The target, a bacterial DUF4365 domain-containing protein: MSQDEGFGVTDGAVYYDEYFAKMEFAMYGYEVYTAEVDDRGIDFVVRGQPGTFYEVQVKTVTDYNLAYINESKFRSDGTFLIALVRLVEAEPPEHYVFRGTDWPDPSGLLVRNLYEGKKSEAAYEVHLATSRMKELQHYRFDDAVARL

The starting design, a 75-residue minibinder: MNKKQRKLFEEGFEKFLEKVMEKDKEILERIEKVLEESDDEEENKKKIKALKKEFEDFMHKEFKKFVAELKEKFQ

Predicted starting complex, target first:
């Protein structure tokens, strides 16, 4: 099955988080290029100054649920970005950006989990918790992109 | 973005989504009609592909329009 699995390309709920991230990048002056087909998990590409291209994978979470990227779809370099859209009921979405080089971090927010002795693939995780919300703010969209 | 710009962005994005969801419903209804009118699988595939393309073109056009309009409001 292609990325258009199911009957309609027109599943609007699937597009919400991706378009939110694309729009915010666009409003900050990035050129946004949509991937037509990508089995490596990249949702879109942005071009910033001085002409650097960043590959963006979007992750959506509610509340404090775990977000993760399997190792096979992750790049530990400064041009791979995770755009985390956090949905909070009755409030506007929160948007955070992480670079592949941000993992791991000393606070325990960004964890590389090897799952040694288990069948699960190693993953790069975002561990949300009330105790980590202050550290998470370092990665708010406007602060994170200012550092790119 | 400052607070005012952030609010404009969030309000505009909701309107953008409303347009996308309305078009989505229209396209889905047209796809359903294609399938109701014929059992010709190859012809149906062609028509559905064209409808998906129409939706994609609509979304790209509205995305560009939304960004341009919002940037104008930020001035």
């Amino acid at each position: 099955m292609s990325q258009d699995e199911g009957f309609g390309v027109t599943d609007g709920a699937v597009y919400y988080d991706e378009y939110f991230a694309k729009m915010e990048f666009a409003m900050y002056g990035y050129e946004v290029y949509t991937a037509e087909v990508d089995d490596r998990g990249i949702d879109f590409v942005v071009r910033g100054q001085p002409g650097t291209f960043y590959e963006v994978q979007v992750k959506t979470v509610t509340d404090y649920n775990l977000a993760y990227i399997n190792e096979s779809k992750f790049r530990s370099d400064g041009t791979f970005l995770i755009a985390l859209v956090r949905l909070v009921e009755a409030e506007p979405p929160e948007h955070y950006v992480f670079r592949g080089t941000d993992w791991p971090d000393p606070s325990g927010l960004l964890v590389r989990n090897l799952y040694e002795g288990k069948k699960s693939e190693a993953a790069y995780e975002v561990h949300l918790a009330t105790s980590r919300m202050k550290e998470l703010q370092h990665y708010r969209f406007d602060d994170a992109v200012a550092r790119l | 973005m400052n607070k005012k710009q952030r609010k404009l962005f969030e309000e505009g994005f909701e309107k953008f989504l409303e347009k996308v969801m309305e078009k989505d419903k229209e396209i889905l209804e047209r796809i359903e009609k294609v399938l109701e009118e014929s059992d010709d699988e190859e012809e149906n595939k062609k028509k559905i592909k064209a409808l998906k393309k129409e939706f994609e073109d609509f979304m790209h056009k509205e995305f560009k329009k939304f960004v341009a309009e919002l940037k104008e409001k930020f001035q």

The site centered on a helical stretch of the target, where Tyr16, Tyr19, Phe20, Met23, Ala26 and Met27 formed a largely nonpolar surface. Beside it lay a target loop containing Phe7, Gly8, Val9 and Thr10, and another bearing Pro92. The binder met this site with two helices and its N-terminus.

All structures and binding outcomes were computed, not measured. Each variant was built on the parent, meaning the best design up to that point, and compared with it.

## Asp24Phe and Phe63Tyr

The variant combining Asp24Phe and Phe63Tyr showed diminished predicted binding. In the parent, Asp24 on the first helix hydrogen-bonded to target Thr10, while Phe63 on the second rested against target Lys22, Met23 and Ala26. The variant could not be placed reliably on the target. Losing a polar partner or burying a new hydroxyl may have hurt, but the two effects could not be separated. Neither edit was kept.

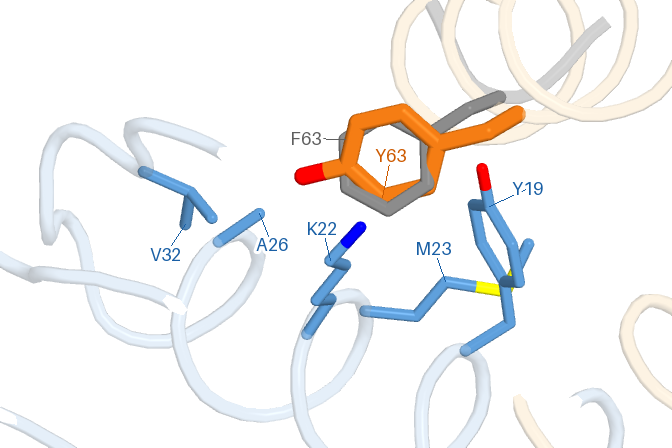
Phe63Tyr beside target Tyr19, Lys22, Met23 and Ala26, with the old side chain gray, the new one orange and target residues blue. These views use one predicted model apiece and draw its polar contacts as dashes; the text counts only contacts that most of the models share.

## Asp24Asn and Leu28Asn

The variant with Asp24Asn and Leu28Asn looked, by prediction, like a better binder than the parent. On the first helix, Asp24 had hydrogen-bonded to target Thr10, and Leu28 had only grazed target Gly8. Both asparagines now bonded to the Thr10 backbone, with Asn24 lying against target Gly12 and Asn28 against target Val9. An amide can both donate and accept hydrogen bonds, which plausibly suited exposed loop backbone. The pair was carried forward.

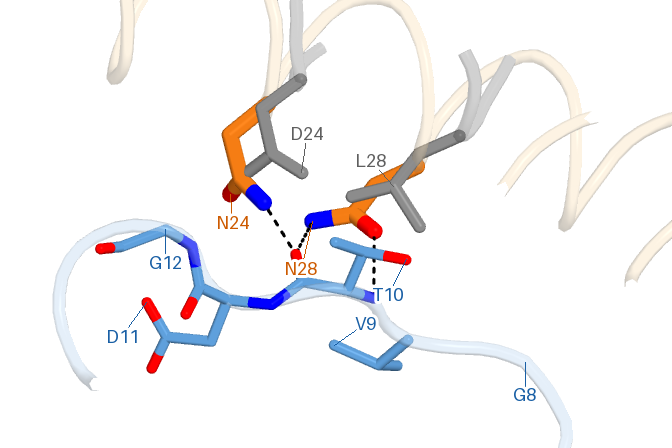
Asp24Asn and Leu28Asn along target residues Gly8 to Gly12.

## Phe16Met

With Phe16Met present, the binder's hold was predicted to loosen greatly. Phe16, on the first helix, had nestled against target Tyr19 and Met23, and no dependable bound arrangement emerged without it. Methionine is also nonpolar, so the loss suggested a need for the broad, rigid ring. Phe16 stayed.

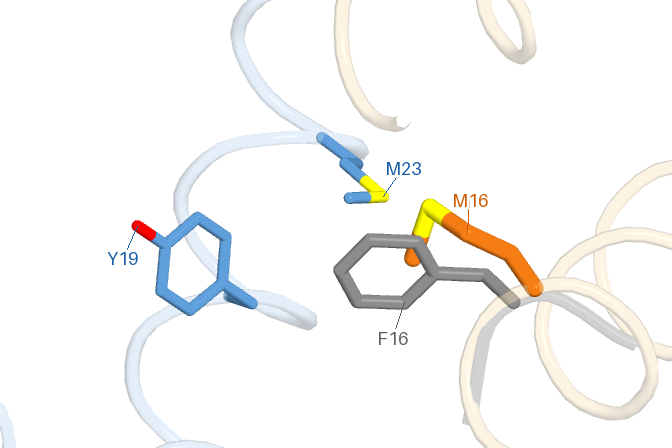
Phe16Met opposite target Tyr19 and Met23.

## Ile31Leu and Lys52Ala

For the binder carrying Ile31Leu and Lys52Ala, computed association was disfavored relative to the parent. Ile31 on the first helix had touched target Gly8, and Lys52 on the second had hydrogen-bonded to the backbone of target Gly6. Neither replacement made a lasting contact, and binder Asn28 lost its packing with target Val9. Alanine lacks lysine's reach and amino group, while leucine branches differently from isoleucine, so either could have released the loop. Both edits were dropped.

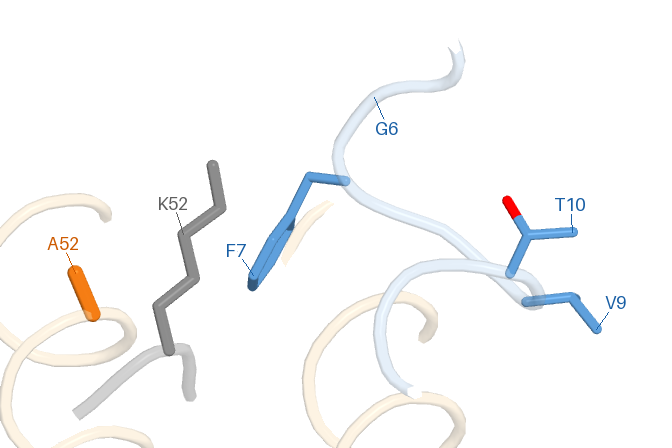
Lys52Ala near target Gly6, Phe7, Val9 and Thr10.

## Glu10Leu

When Glu10Leu was introduced, predicted binding improved. Glu10, on the first helix, had leaned on target Pro92. Leucine kept that contact and also reached target Phe20. A hydrocarbon side chain probably suited these nonpolar rings better than a carboxylate, which is costly to remove from water. This variant became the parent.

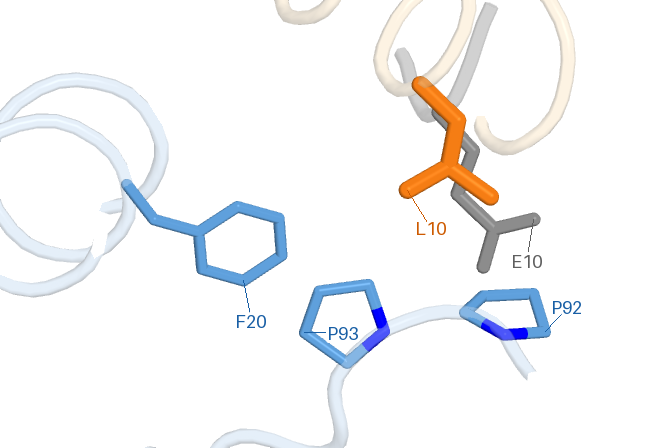
Glu10Leu beside target Phe20, Pro92 and Pro93.

## Lys71Met

For Lys71Met, the predicted verdict was essentially no change in binding. Late in the second helix, Lys71 lay along target Met27 and hydrogen-bonded to the backbone of target Ala26. Methionine retained only the packing, suggesting that the bond contributed little or that nonpolar contact made up for it. The parent kept Lys71.

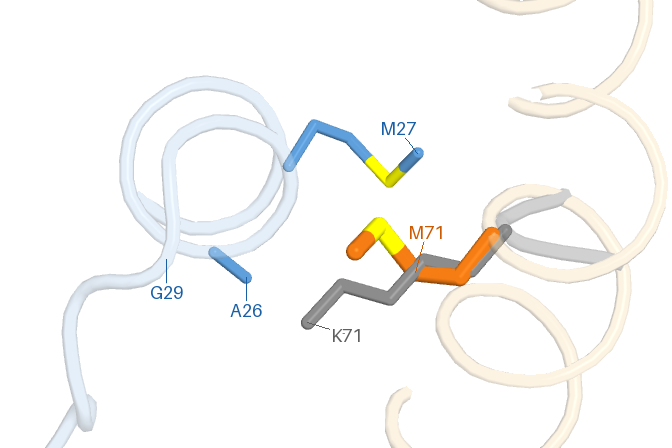
Lys71Met near target Ala26, Met27 and Gly29.

## Arg6Lys

In the Arg6Lys variant, predicted binding was preserved. Both side chains formed a salt bridge from the start of the first helix to target Glu24, so either positive group appeared adequate. Binder Met1 also traded its contact with target Met27 for one with Glu24. The edit was not adopted.

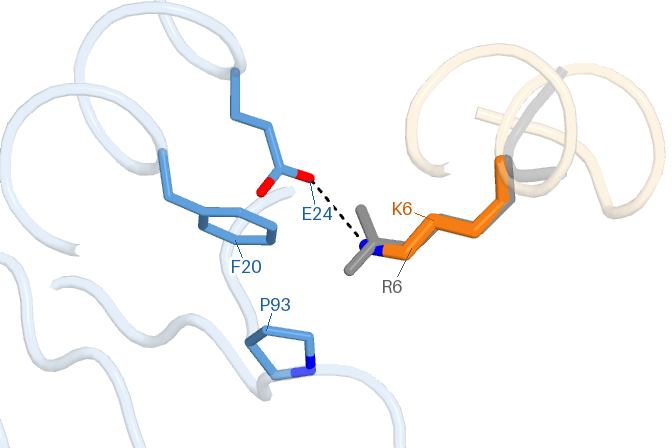
Arg6Lys with target Phe20, Glu24 and Pro93.

## Met59Tyr and Val67Tyr

The variant with Met59Tyr and Val67Tyr looked, as modelled, like a far worse binder than the parent. On the second helix, Met59 had fitted against target Tyr15 and Tyr19, and Val67 against target Ala26. Bulky phenol rings may have crowded these close approaches, but the variant gave no trustworthy complex in which to check, and neither edit was tested alone. Both were discarded.

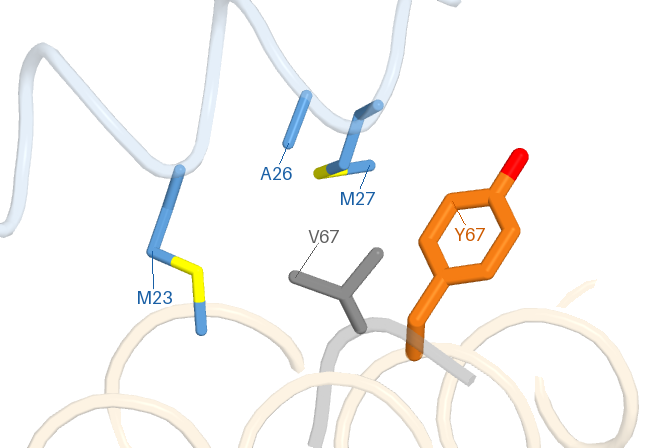
Val67Tyr facing target Met23, Ala26 and Met27.

## Asn24Arg

With Asn24Arg in place, the binder's grip was expected to stay about the same. Arginine still bonded from the first helix to the backbone of target Thr10, but gave up asparagine's hydrogen bond and packing with target Gly12. Elsewhere, binder Met1 gained contact with target Glu24. Position 24 apparently had room for a long polar side chain. Asn24 remained.

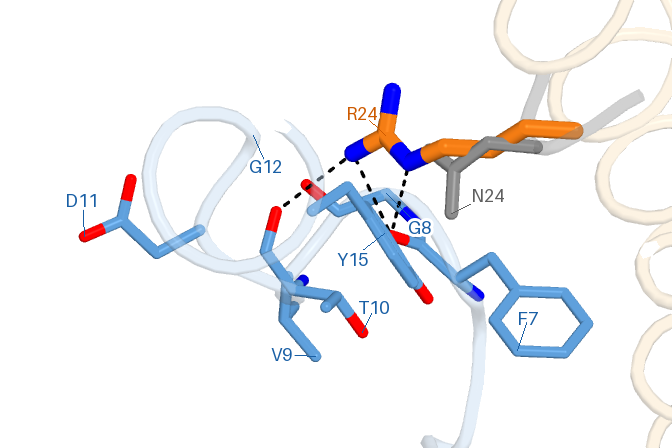
Asn24Arg near target Phe7 through Gly12 and Tyr15.

## Leu17Met

For the binder carrying Leu17Met, predicted association was strongly favored over the parent. Both residues packed from the first helix against target Tyr16. The new contacts arose elsewhere: binder Glu14 hydrogen-bonded to and rested on that tyrosine, and binder Glu32 met target Val9. Flexible, unbranched methionine may have let the helix settle more comfortably, although its own contacts did not explain so large a gain. The edit joined the parent.

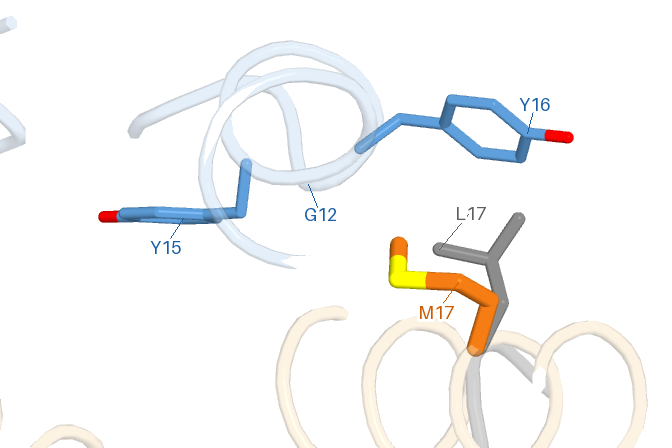
Leu17Met beside target Gly12, Tyr15 and Tyr16.

## Val67Met and Lys71Ile

When Val67Met and Lys71Ile entered the second helix, predicted binding weakened. Met67 added target Met27 to valine's contacts with Met23 and Ala26. Ile71 still touched target Met27 but lost the bond to the Ala26 backbone. Packing also lapsed between binder Glu14 and target Tyr16, and between binder Phe63 and target Ala26. Since Lys71Met had shed the same bond harmlessly, altered fit seemed the likelier cause. Neither edit was retained.

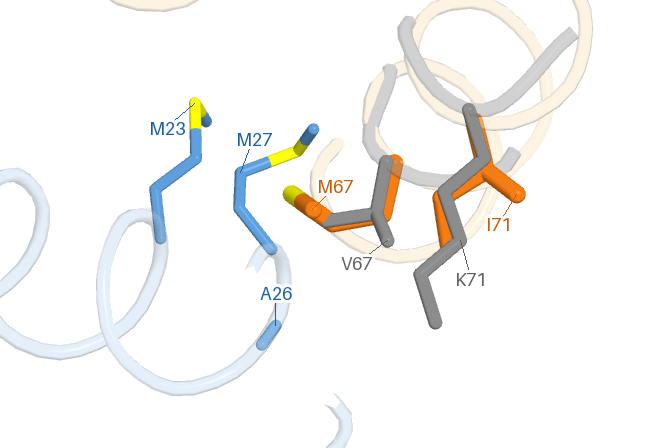
Val67Met and Lys71Ile opposite target Met23, Ala26 and Met27.

## Asn28Glu

For Asn28Glu, the computed verdict was a severe impairment of binding. Asn28 had packed against target Val9 and bonded to the Thr10 backbone, whereas glutamate merely brushed those residues and target Gln3. Binder Asn24 and Lys52 lost their bonds to the backbone of target Gly12 and Gly8, respectively, and binder Glu32 left Val9. A charged group unable to donate a hydrogen bond probably unsettled the wider fit to the loop. The edit was rejected.

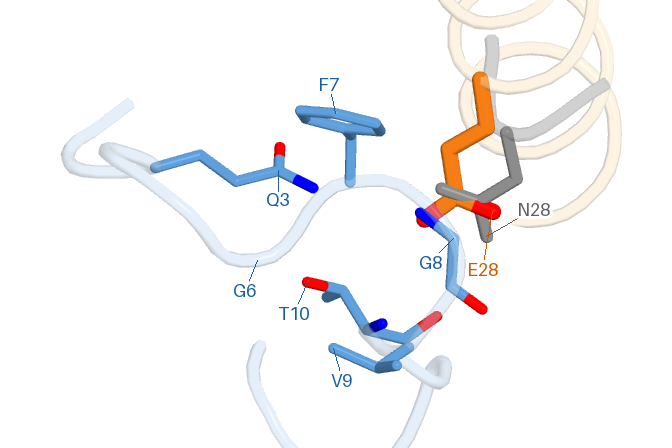
Asn28Glu near target Gln3 and Gly6 through Thr10.

## Met1Asn and Val67Ile

The variant combining Met1Asn and Val67Ile showed greatly diminished predicted binding. The binder's N-terminal Met1 had covered target Met27 and Tyr28, with a backbone hydrogen bond to the latter, but Asn1 found no stable partner. Ile67 kept valine's contacts and added target Met27. Binder Arg6 and Lys52 gained contacts with target Pro93 and Phe7, respectively, while binder Glu32 lost target Val9. Losing a nonpolar terminal anchor was a plausible cause, though Ile67 could have contributed. The parent stood.

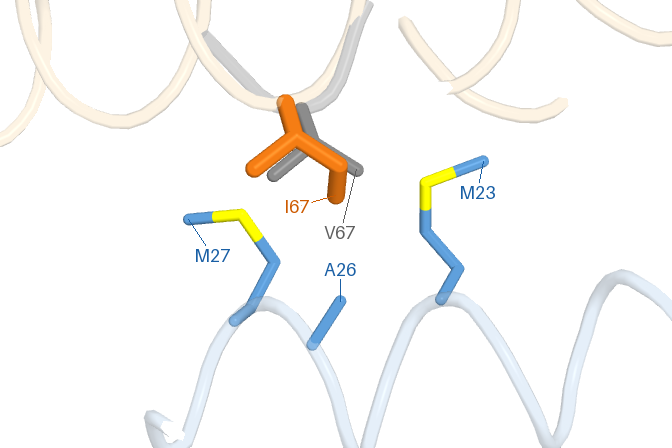
Val67Ile beside target Met23, Ala26 and Met27.

## Asn28Gly

The Asn28Gly variant looked like a worse binder than the parent in the prediction. With no side chain, glycine lost the bond to target Thr10 and scarcely reached Val9. Binder Lys52 also lost its bond to the backbone of target Gly8. The missing amide probably mattered, and glycine may additionally have destabilized the first helix. Asn28 was kept.

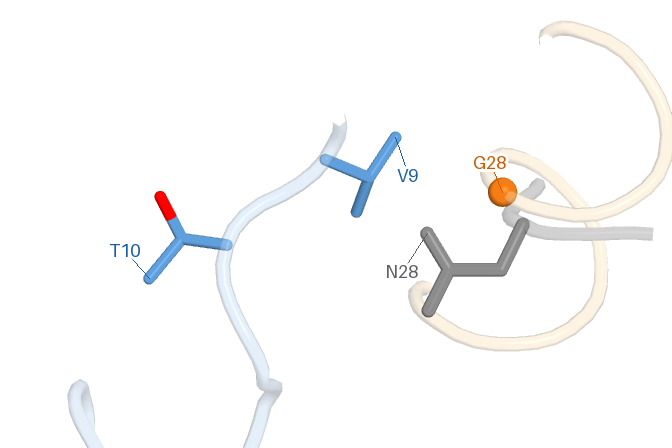
Asn28Gly opposite target Val9 and Thr10.

## Asn28Val

With Asn28Val present, the binder's hold was expected to loosen. Valine maintained contact with target Val9, but its side chain could not hydrogen-bond to Thr10. Binder Met21 parted from target Ala13, and binder Ile31 and Glu32 from target Val9. Nonpolar contact alone seemed insufficient at this position, and the edit was set aside.

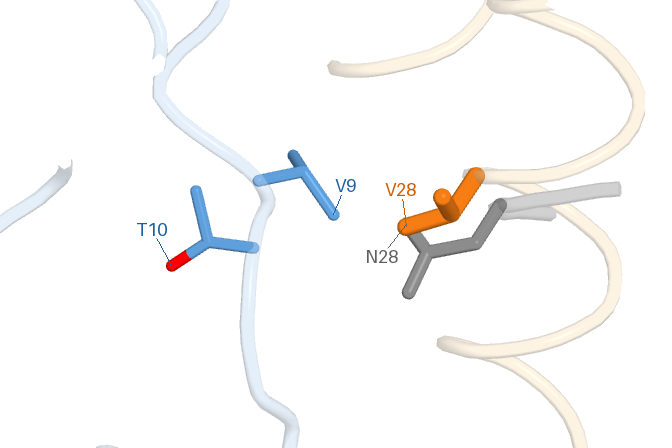
Asn28Val beside target Val9 and Thr10.

## Met1Leu and Phe63Val

For the binder carrying Met1Leu and Phe63Val, modelled association was strongly disfavored relative to the parent. At the N-terminus, Leu1 held target Tyr28 but lost Met27. On the second helix, Val63 kept target Tyr19 and Met23 but lost Lys22 and Ala26. Binder Phe66 gained contact with target Met23 as binder Phe16 lost it, and both Asn28's bond to target Thr10 and Ile31's packing with target Val9 disappeared. Valine probably underfilled the ring's space, though its effect was not isolated. Both edits were dropped.

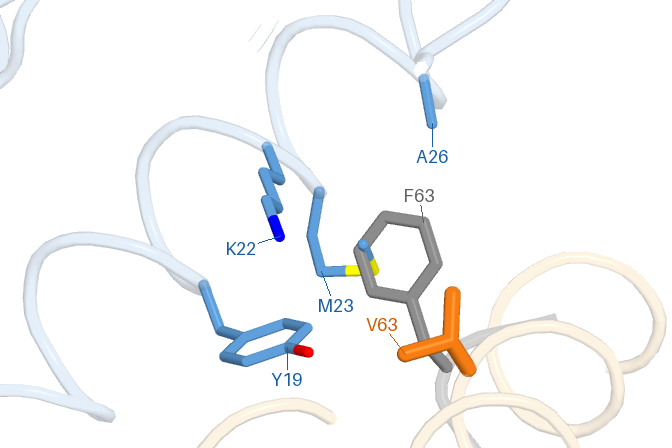
Phe63Val facing target Tyr19, Lys22, Met23 and Ala26.

## Ile48Val

When Ile48Val was introduced, predicted binding was left essentially unchanged. Both branched side chains reached target Phe7 from the second helix, so isoleucine's extra carbon appeared dispensable. The parent retained Ile48.

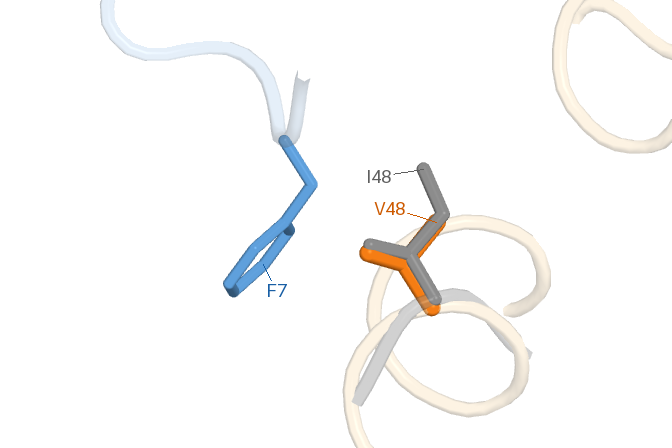
Ile48Val next to target Phe7.

## Asn28Gln

For Asn28Gln, the predicted verdict was impaired binding. Glutamine touched target Val9 but missed the Thr10 backbone. As with valine, binder Met21 lost target Ala13, and binder Ile31 and Glu32 lost target Val9. Glutamine carries the same amide one carbon farther out, which suggested that reach mattered along with chemistry. The edit was not kept.

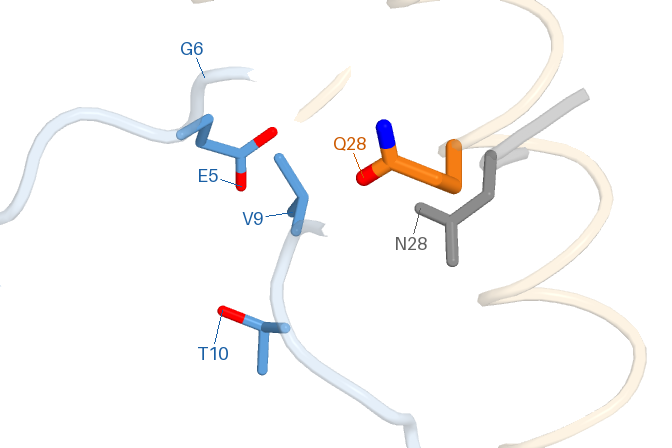
Asn28Gln near target Glu5, Gly6, Val9 and Thr10.

## The design and its interface

The best design overall carried Glu10Leu, Leu17Met, Asp24Asn and Leu28Asn. It was predicted to bind far better than the starting design, and its interface was modelled with confidence.

Its sequence: MNKKQRKLFLEGFEKFMEKVMEKNKEINERIEKVLEESDDEEENKKKIKALKKEFEDFMHKEFKKFVAELKEKFQ

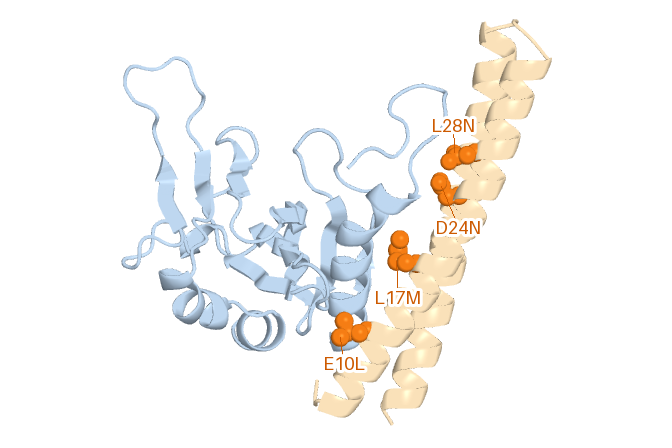
The whole final complex, with the target pale blue, the binder pale orange and side chains that differ from the start as orange spheres.

Against the target's helical surface, the predictions favored well-fitted nonpolar side chains. Binder Phe9, Phe13, Phe16 and Phe63 gathered around target Met23, although the first two were never varied. Leucine was preferred to glutamate at binder position 10, beside target Phe20 and Pro92, and methionine strongly to leucine at 17, beside target Tyr16. Binder Met1, Met59 and Val67 extended this surface and seemed worth keeping, though they, like Phe63, were changed only in pairs.

Along the target loop, the predictions favored polar side chains placed to meet the backbone. The clearest preference was for asparagine at binder position 28, bonded to target Thr10, whereas position 24 accepted asparagine or arginine. Binder Ile31 and Lys52 were better retained than replaced together. There was latitude for lysine at binder position 6, valine at 48 and methionine at 71.

The predictions argued most strongly against trading the ring of binder Phe16 for methionine, placing glutamate at 28, introducing tyrosines together at 59 and 67, and either pair of edits that removed Met1.